Designing a minibinder for an LprI-like domain

A methionine lies in one of the target's helices, offering a long, flexible, greasy side chain at a site that also includes leucines and acidic residues. The target is a lysozyme inhibitor LprI-like N-terminal domain-containing protein from Alphaproteobacteria, and the binder is a helical miniprotein of 92 residues.

Target sequence: MTTLATLTLLIAAAPAPAQEWNCENPLTQSEMNYCAHQDYKKSDARLNEVWSRAAADAKARDADNTDMDDGRPGYFETLLEGQRSWLAYRDAHCRMEGYEARGGSLEPLLVATCKDHLTQLRSAELEALLETY

Starting binder: MTEEERERYRRVLAEAAKDPEALRRLFEAIEKIPPEKIAAALAEHFPGYERTKDRYERRKAAGELGPTALKYYDIYQLILYSLKESLEERKR

The two are predicted to dock like this:
Amino acid sequence: MTTLATLTLLIAAAPAPAQEWNCENPLTQSEMNYCAHQDYKKSDARLNEVWSRAAADAKARDADNTDMDDGRPGYFETLLEGQRSWLAYRDAHCRMEGYEARGGSLEPLLVATCKDHLTQLRSAELEALLETY
Amino acid sequence: MTEEERERYRRVLAEAAKDPEALRRLFEAIEKIPPEKIAAALAEHFPGYERTKDRYERRKAAGELGPTALKYYDIYQLILYSLKESLEERKR
């Protein structure tokens, strides 16, 4: 059992080896920051998977509507515009969230948890666009 | 600790007590930390917590926080208040 040393490292904010950390029970600041970033990476990878399906669906709608020309952008161009705007919003908003603890050890945690949350919400929005109803 | 801080600590402790072995290990580790190191850690980390705690609680009550933020911020609060309580007990 190594919990005593782990808790000491959290308090001291000392650099610690980051390899193979247990994200089921993080006990140090380094572990918490690392694990929150891994949670964000997972939600980001999930978003990329959902995006691929949403983009393919929008392109298929464009192909099915080649005779419709009202001078407005097609389905994929419109979806892509929204995604690019959302990405810029996510990154800027979560930077502001981190600024509540700017320069301190809490800042990376606030950024990562913010990005994880917004990214999960965006995936749900894109999945809703894929519903057949 | 102020009366408000004790109330927040009590709430965080109640949640942490759902894993009593982890909580026991935390308290045992804190007892081994020299008081001057506890004071230094509080001086370094407590101001950032103080700036963010009220916004965190409002967003938590409004259901605006994701599970990752809830998990890690509660752990952060638990550790900081446990350090503060330990230091005050040693100076009594």
């Amino acid at each position: 059992m190594t919990t005593l040393a782990t808790l000491t490292l959290l308090i001291a904010a000392a650099p610690a080896p980051a390899q193979e950390w247990n994200c089921e029970n993080p006990l140090t600041q380094s572990e918490m920051n690392y694990c929150a970033h891994q949670d964000y990476k997972k939600s980001d990878a999930r978003l990329n998977e959902v995006w691929s399906r949403a983009a393919a669906d929008a392109k298929a709608r464009d192909a099915d509507n080649t005779d419709m020309d009202d001078g407005r952008p097609g389905y994929f161009e419109t979806l892509l515009e929204g995604q690019r705007s959302w990405l810029a919003y996510r990154d800027a908003h979560c930077r502001m969230e981190g600024y509540e603890a700017r320069g301190g050890s809490l800042e990376p945690l606030l950024v990562a948890t913010c990005k994880d949350h917004l990214t999960q919400l965006r995936s749900a929005e894109l999945e809703a666009l894929l519903e057949t109803y | 600790m102020t009366e408000e801080e004790r109330e927040r600590y009590r709430r965080v402790l109640a949640e942490a007590a759902k894993d009593p072995e982890a909580l026991r290990r935390l308290f045992e580790a804190i007892e081994k930390i020299p008081p001057e190191k506890i004071a230094a850690a509080l001086a370094e980390h407590f101001p950032g917590y103080e700036r963010t705690k009220d916004r965190y609680e409002r967003r938590k009550a409004a259901g605006e926080l994701g599970p990752t933020a809830l998990k890690y911020y509660d752990i952060y609060q638990l550790i900081l208040y446990s350090l503060k309580e330990s230091l005050e007990e040693r100076k009594r």

Every structure and binding change here comes from computation, not from experiment. All replacements are in the binder, and each design is made from, and compared with, the best design so far.

Q: Do A22Q, E64F and T68S make the binder–target association less stable?

A: Yes, it is predicted to be less stable. T68, in helix 4, hydrogen-bonds to target D116 and rests against A36 and T113, while loop residue E64 grazes target H117 and A22 has no steady partner. The variant has no reliable pose, so the cause is unclear, and the starting design stays.

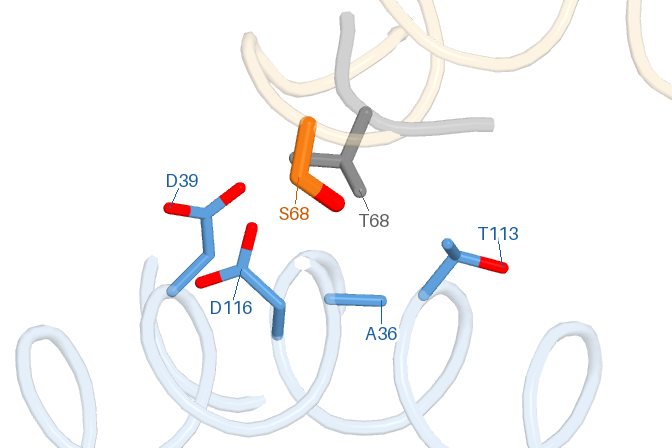
T68S beside target A36, D39, T113 and D116, with the old side chain gray, the new one orange and target residues blue. The close-ups each come from a single predicted structure, whose polar contacts are dashed; some don't hold up in repeat predictions, and the text doesn't count them.

Q: Might the K37Q, R59L and T68S variant be expected to bind more poorly?

A: No; it should bind far better. Serine, lacking threonine's methyl group, trades the hydrogen bond to target D116 for one to D39 and still touches T113. In helix 3, R59L gives up a salt bridge with target E97, and position 37 has no steady contact either way. Since T68S also appears in the previous design, serine alone is no guarantee. All three replacements carry forward.

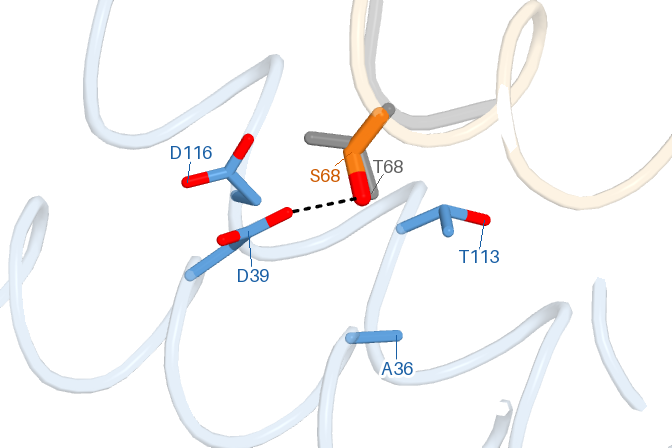
T68S with target A36, D39, T113 and D116.

Q: Any binding penalty from T52A, R55W and G66K?

A: Yes, a large predicted penalty. In helix 3, T52 and R55 lean on target E100, and R55 forms a salt bridge with E97; G66 is in the loop near target H117. No convincing complex emerges. Tryptophan cannot replace arginine's charge against this acidic patch, which may be part of the reason.

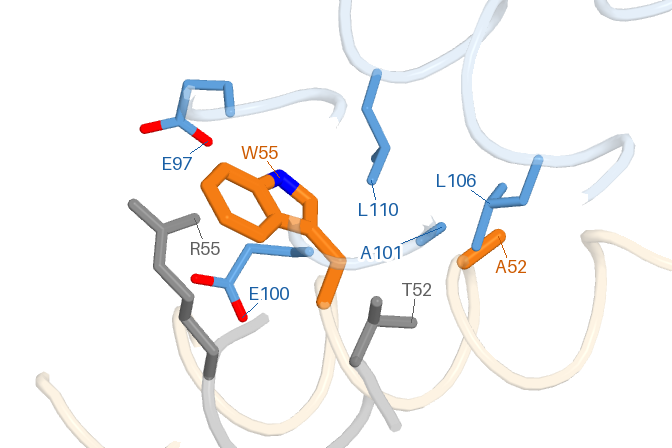
R55W and T52A laid onto the earlier pose, with target E97, E100, A101, L106 and L110.

Q: Up, down or flat: how do E64F and I75E affect binding?

A: Sharply down, in the prediction, with no dependable pose. I75, in helix 4, sits against target P26 and M32, and burying a carboxylate against those nonpolar side chains is probably costly. E64F, near target H117, appears in an earlier losing design too and may share the blame.

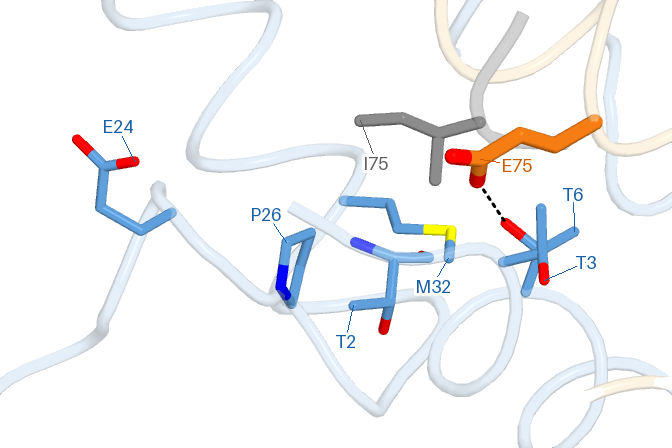
I75E with target T2, T3, T6, E24, P26 and M32.

Q: Would A69V with Y73F make a stronger or a weaker candidate?

A: Much weaker, the model suggests, and it cannot settle on a binding position. Both residues are in helix 4, where A69 fits against target T113 and Y73 only brushes target L106. Valine's branch may crowd that fit, though losing the tyrosine hydroxyl could also matter.

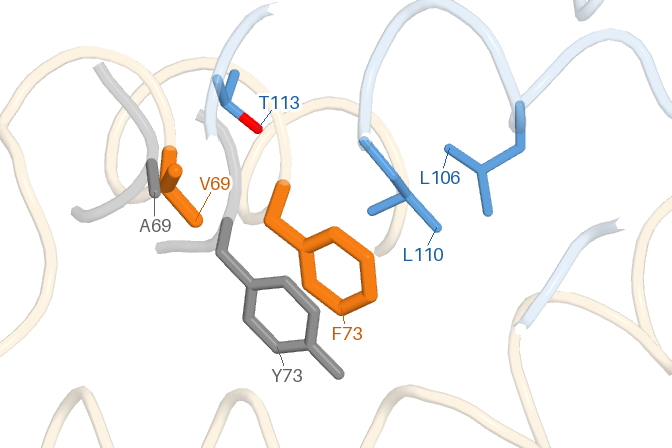
A69V and Y73F with target L106, L110 and T113.

Q: Do E44R and E64G make the association less stable?

A: Yes, far less stable as modelled, with no trustworthy pose. E44, in helix 3, has no steady target contact, and E64 barely reaches target H117. One replacement reverses a charge and the other may loosen the loop, but the contacts do not explain the loss.

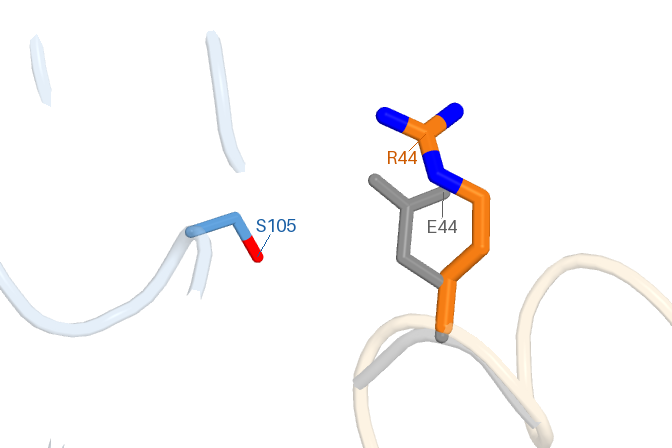
E44R laid onto the earlier pose, with target S105.

Q: Might T52M, G66S and K71Y be expected to give poorer binding?

A: Yes, much poorer binding is expected, and the binder's placement becomes uncertain. K71, in helix 4, hydrogen-bonds to the backbone of target C23 and lies against E24, a good setting for a long, positive side chain. Tyrosine may suit it less, but the changes beside target E100 (T52M) and H117 (G66S) are also suspects.

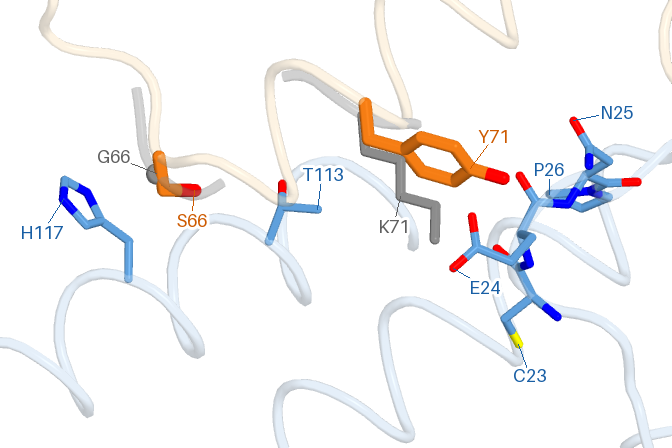
K71Y and G66S laid onto the earlier pose, with target C23, E24, N25, P26, T113 and H117.

Q: Is there a binding penalty from E57L, S68T and Y72K?

A: Yes, a heavy computed one, with no clear docking position. The ring of Y72, in helix 4, covers target P26, C35, A36 and L109, a nonpolar surface that charged lysine probably fills badly. S68T also alters the partner of target D39, while E57 has no steady contact to lose.

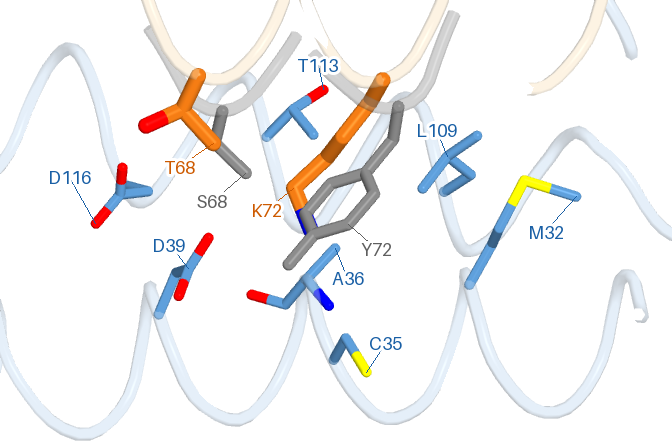
Y72K and S68T laid onto the earlier pose, with target M32, C35, A36, D39, L109, T113 and D116.

Q: With L65I and A69I, does binding go up, go down or stay flat?

A: Far down, by prediction, and the pose is unresolved. Loop residue L65 only skims target H117, whereas A69 presses on target T113. As with valine, a larger, branched side chain at 69 accompanies a big loss, hinting at limited room.

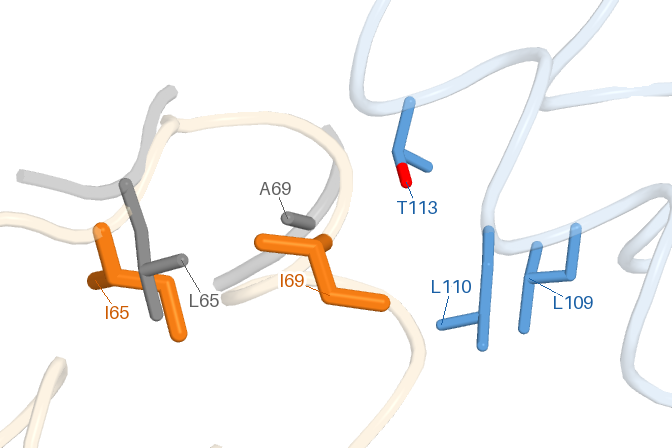
A69I and L65I with target L109, L110 and T113.

Q: Would H45T, T52Q and Y72H give a stronger or a weaker candidate?

A: Far weaker, according to the model, which finds no firm pose. H45, in helix 3, hydrogen-bonds to target S105 and touches Q29, and threonine may be too short for that. Histidine at 72 offers the nonpolar patch a smaller, more polar ring, and T52Q changes the contact with target E100. Any of these could contribute.

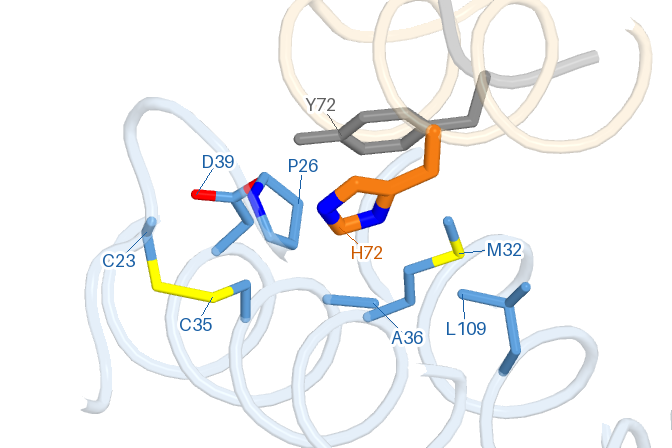
Y72H with target C23, P26, M32, C35, A36, D39 and L109.

Q: Do E44S, G66T and S68L destabilize the association?

A: Yes, a large drop in stability is predicted, without a credible pose. Leucine cannot make the hydrogen bond that S68 donates to target D39, and threonine may restrict the loop at G66, near target H117. E44 has no steady partner in the best design so far.

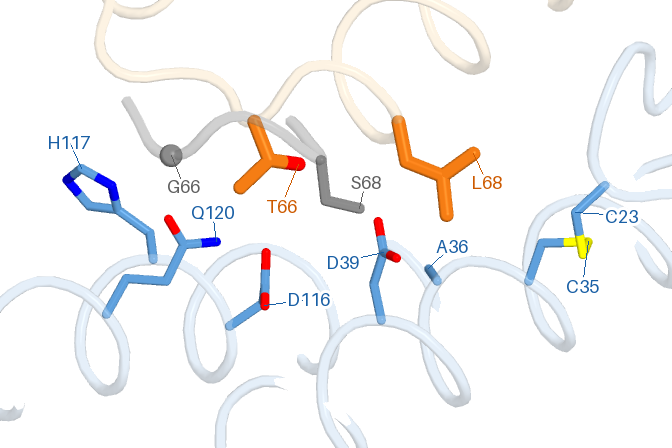
S68L and G66T with target C23, C35, A36, D39, D116, H117 and Q120.

Q: Might the G48A and S86A variant be expected to bind more poorly?

A: No; it should bind much better. G48, in helix 3, hardly touches target L106, but alanine nestles against target A101. Binder E44 gains hydrogen bonds to the side chain and backbone of target S105, while R55 stops leaning on E100. Position 86, in helix 4, has no steady contact before or after. Alanine favors helices, so either replacement might also steady the fold. Both carry forward.

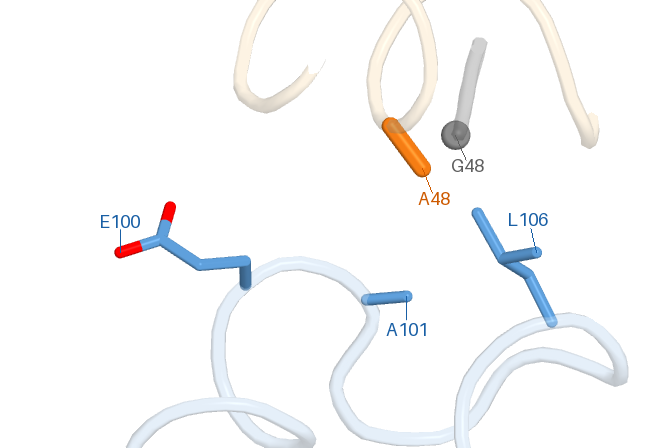
G48A with target E100, A101 and L106.

Q: Do E64Q, L80R and L83I carry a binding penalty?

A: Yes, a steep one in the model, and no pose is convincing. L80 and L83, in helix 4, both lie against target L10, where arginine would put a charge into a greasy contact. E64 now hydrogen-bonds to target H117 through backbone, which glutamine could in principle preserve, so L80R seems the likelier culprit.

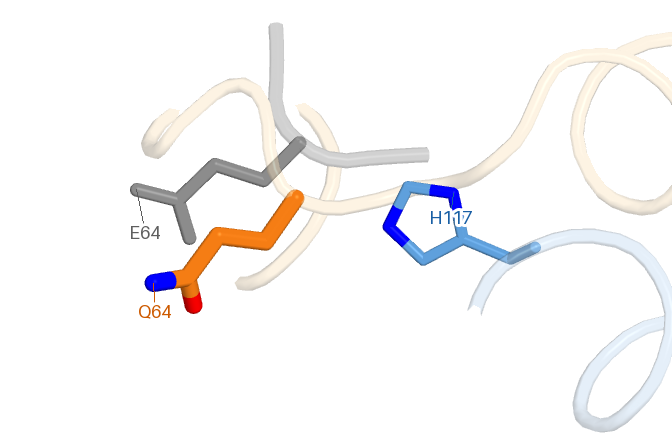
E64Q with target H117.

Q: Up, down or flat for binding with D19N, E36P and A48G?

A: Down by a wide predicted margin. N19 gains a hydrogen bond to target N25, but glycine at 48 gives up target A101, and the bonds from E44 to target S105 disappear. This supports a role for A48, although proline at 36, with no steady target contact, could also disturb helix 3.

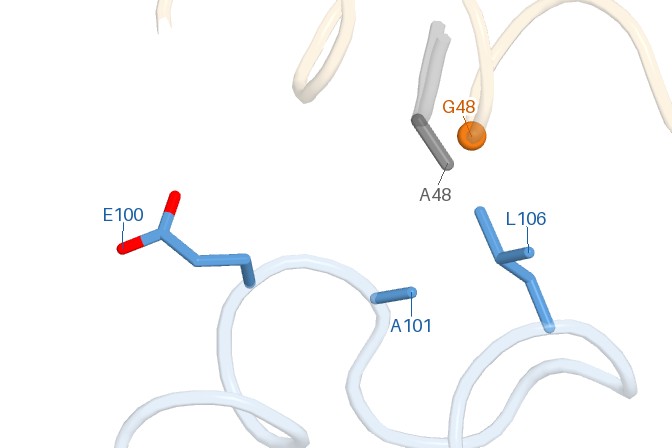
A48G with target E100, A101 and L106.

Q: Is the H45Y and Y76F variant a stronger or a weaker candidate?

A: Weaker, the prediction says. Tyrosine at 45 keeps a hydrogen bond to target S105 and touches Q29, but loses histidine's packing and hydrogen bond with target L10. Phenylalanine at 76, in helix 4, retains target Q29, M32 and L106 but also loses L10. E44 lets go of target S105 too. A looser hold on these target loops plausibly explains the decline.

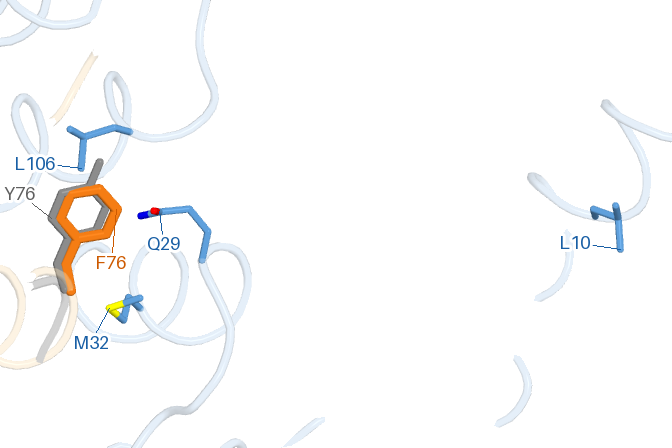
Y76F with target L10, Q29, M32 and L106.

Q: Do A22I, A29L and Y72F make the association less stable?

A: Yes, its computed stability falls. In helix 2, I22 still touches target N25, and L29 reaches target L27. F72 keeps the tyrosine's contacts and adds target M32. Binder R25 gains a hold on target N25 and L27, but K71 loses target C23 and E24, which may outweigh the additions.

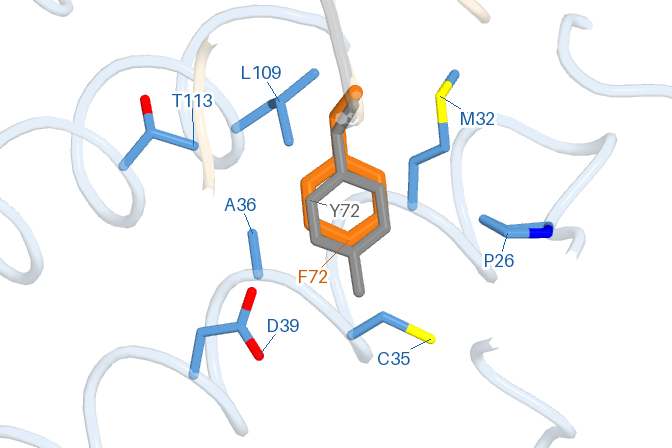
Y72F with target P26, M32, C35, A36, D39, L109 and T113.

Q: Might L26P and S68T be expected to worsen binding?

A: Yes, far poorer binding is expected. Threonine shifts the hydrogen bond from target D39 back to D116 and touches T113. Proline still meets target L27 but may distort helix 2. Although Y72 picks up target M32, E44 loses target S105 and A48 loses target A101, suggesting that the binder sits differently.

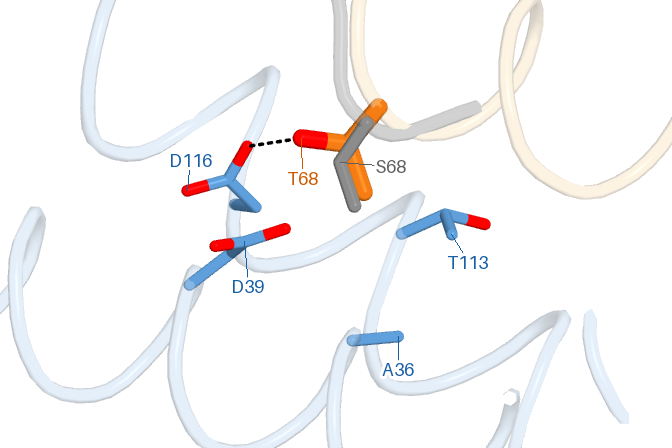
S68T with target A36, D39, T113 and D116.

Q: Any binding penalty from I30M, H45Y and S68K?

A: Yes, a large predicted penalty, with no reliable pose. I30, in helix 2, rests on target L9, and H45 links target L10 and S105. Lysine might seem a good partner for target D39, but it may be too long for the space serine occupies. The three effects cannot be separated.

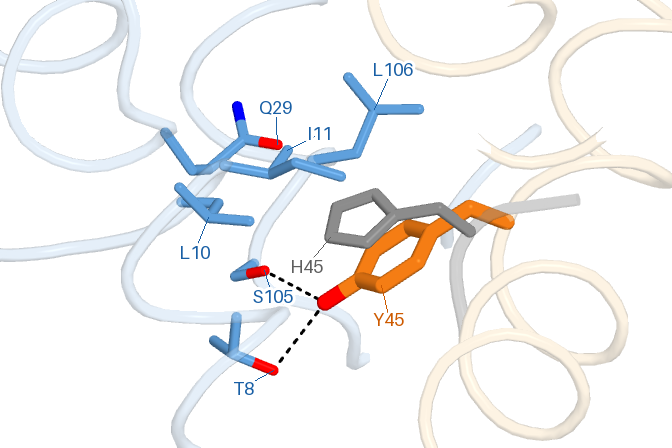
H45Y with target T8, L10, I11, Q29, S105 and L106.

The best design overall carries K37Q, G48A, R59L, T68S and S86A. It is predicted to bind far better than the start, with a confidently modelled interface.

Final binder: MTEEERERYRRVLAEAAKDPEALRRLFEAIEKIPPEQIAAALAEHFPAYERTKDRYERLKAAGELGPSALKYYDIYQLILYSLKEALEERKR

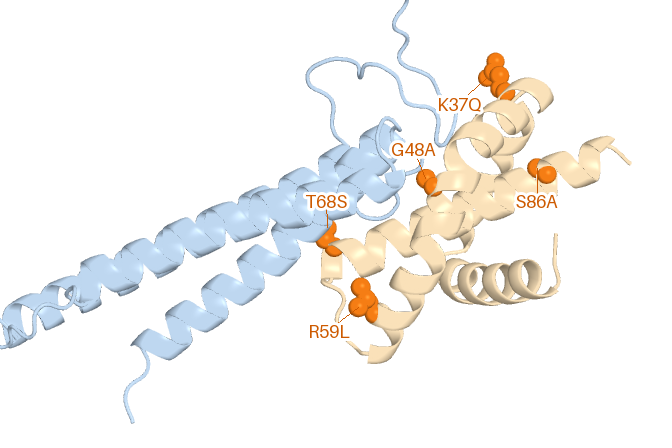
The final complex, with the target pale blue, the binder pale orange and side chains that differ from the start as orange spheres.

What does this target want? The predictions favor a nonpolar face on binder helix 4: aromatic Y72 over target P26, C35, A36 and L109, I75 and Y76 against target M32, and I79, L80 and L83 around target L10. Helix 2 adds greasy contacts with target L9 and L27.

They favor small side chains where the helices come close, with A48 against target A101, A69 against target T113 and S68 hydrogen-bonding to target D39. Polar anchors complete the interface: E44 and H45 at target S105, R51 at the backbone of target E100, R55 at target E97, K71 at the backbone of target C23, and the loop backbone of E64 and G66 at target H117.

They disfavor charges on the nonpolar face, bulk at 66, 68 or 69, prolines within helices and replacing H45. Since every design changes several residues at once, these preferences are inferences from combinations rather than isolated effects.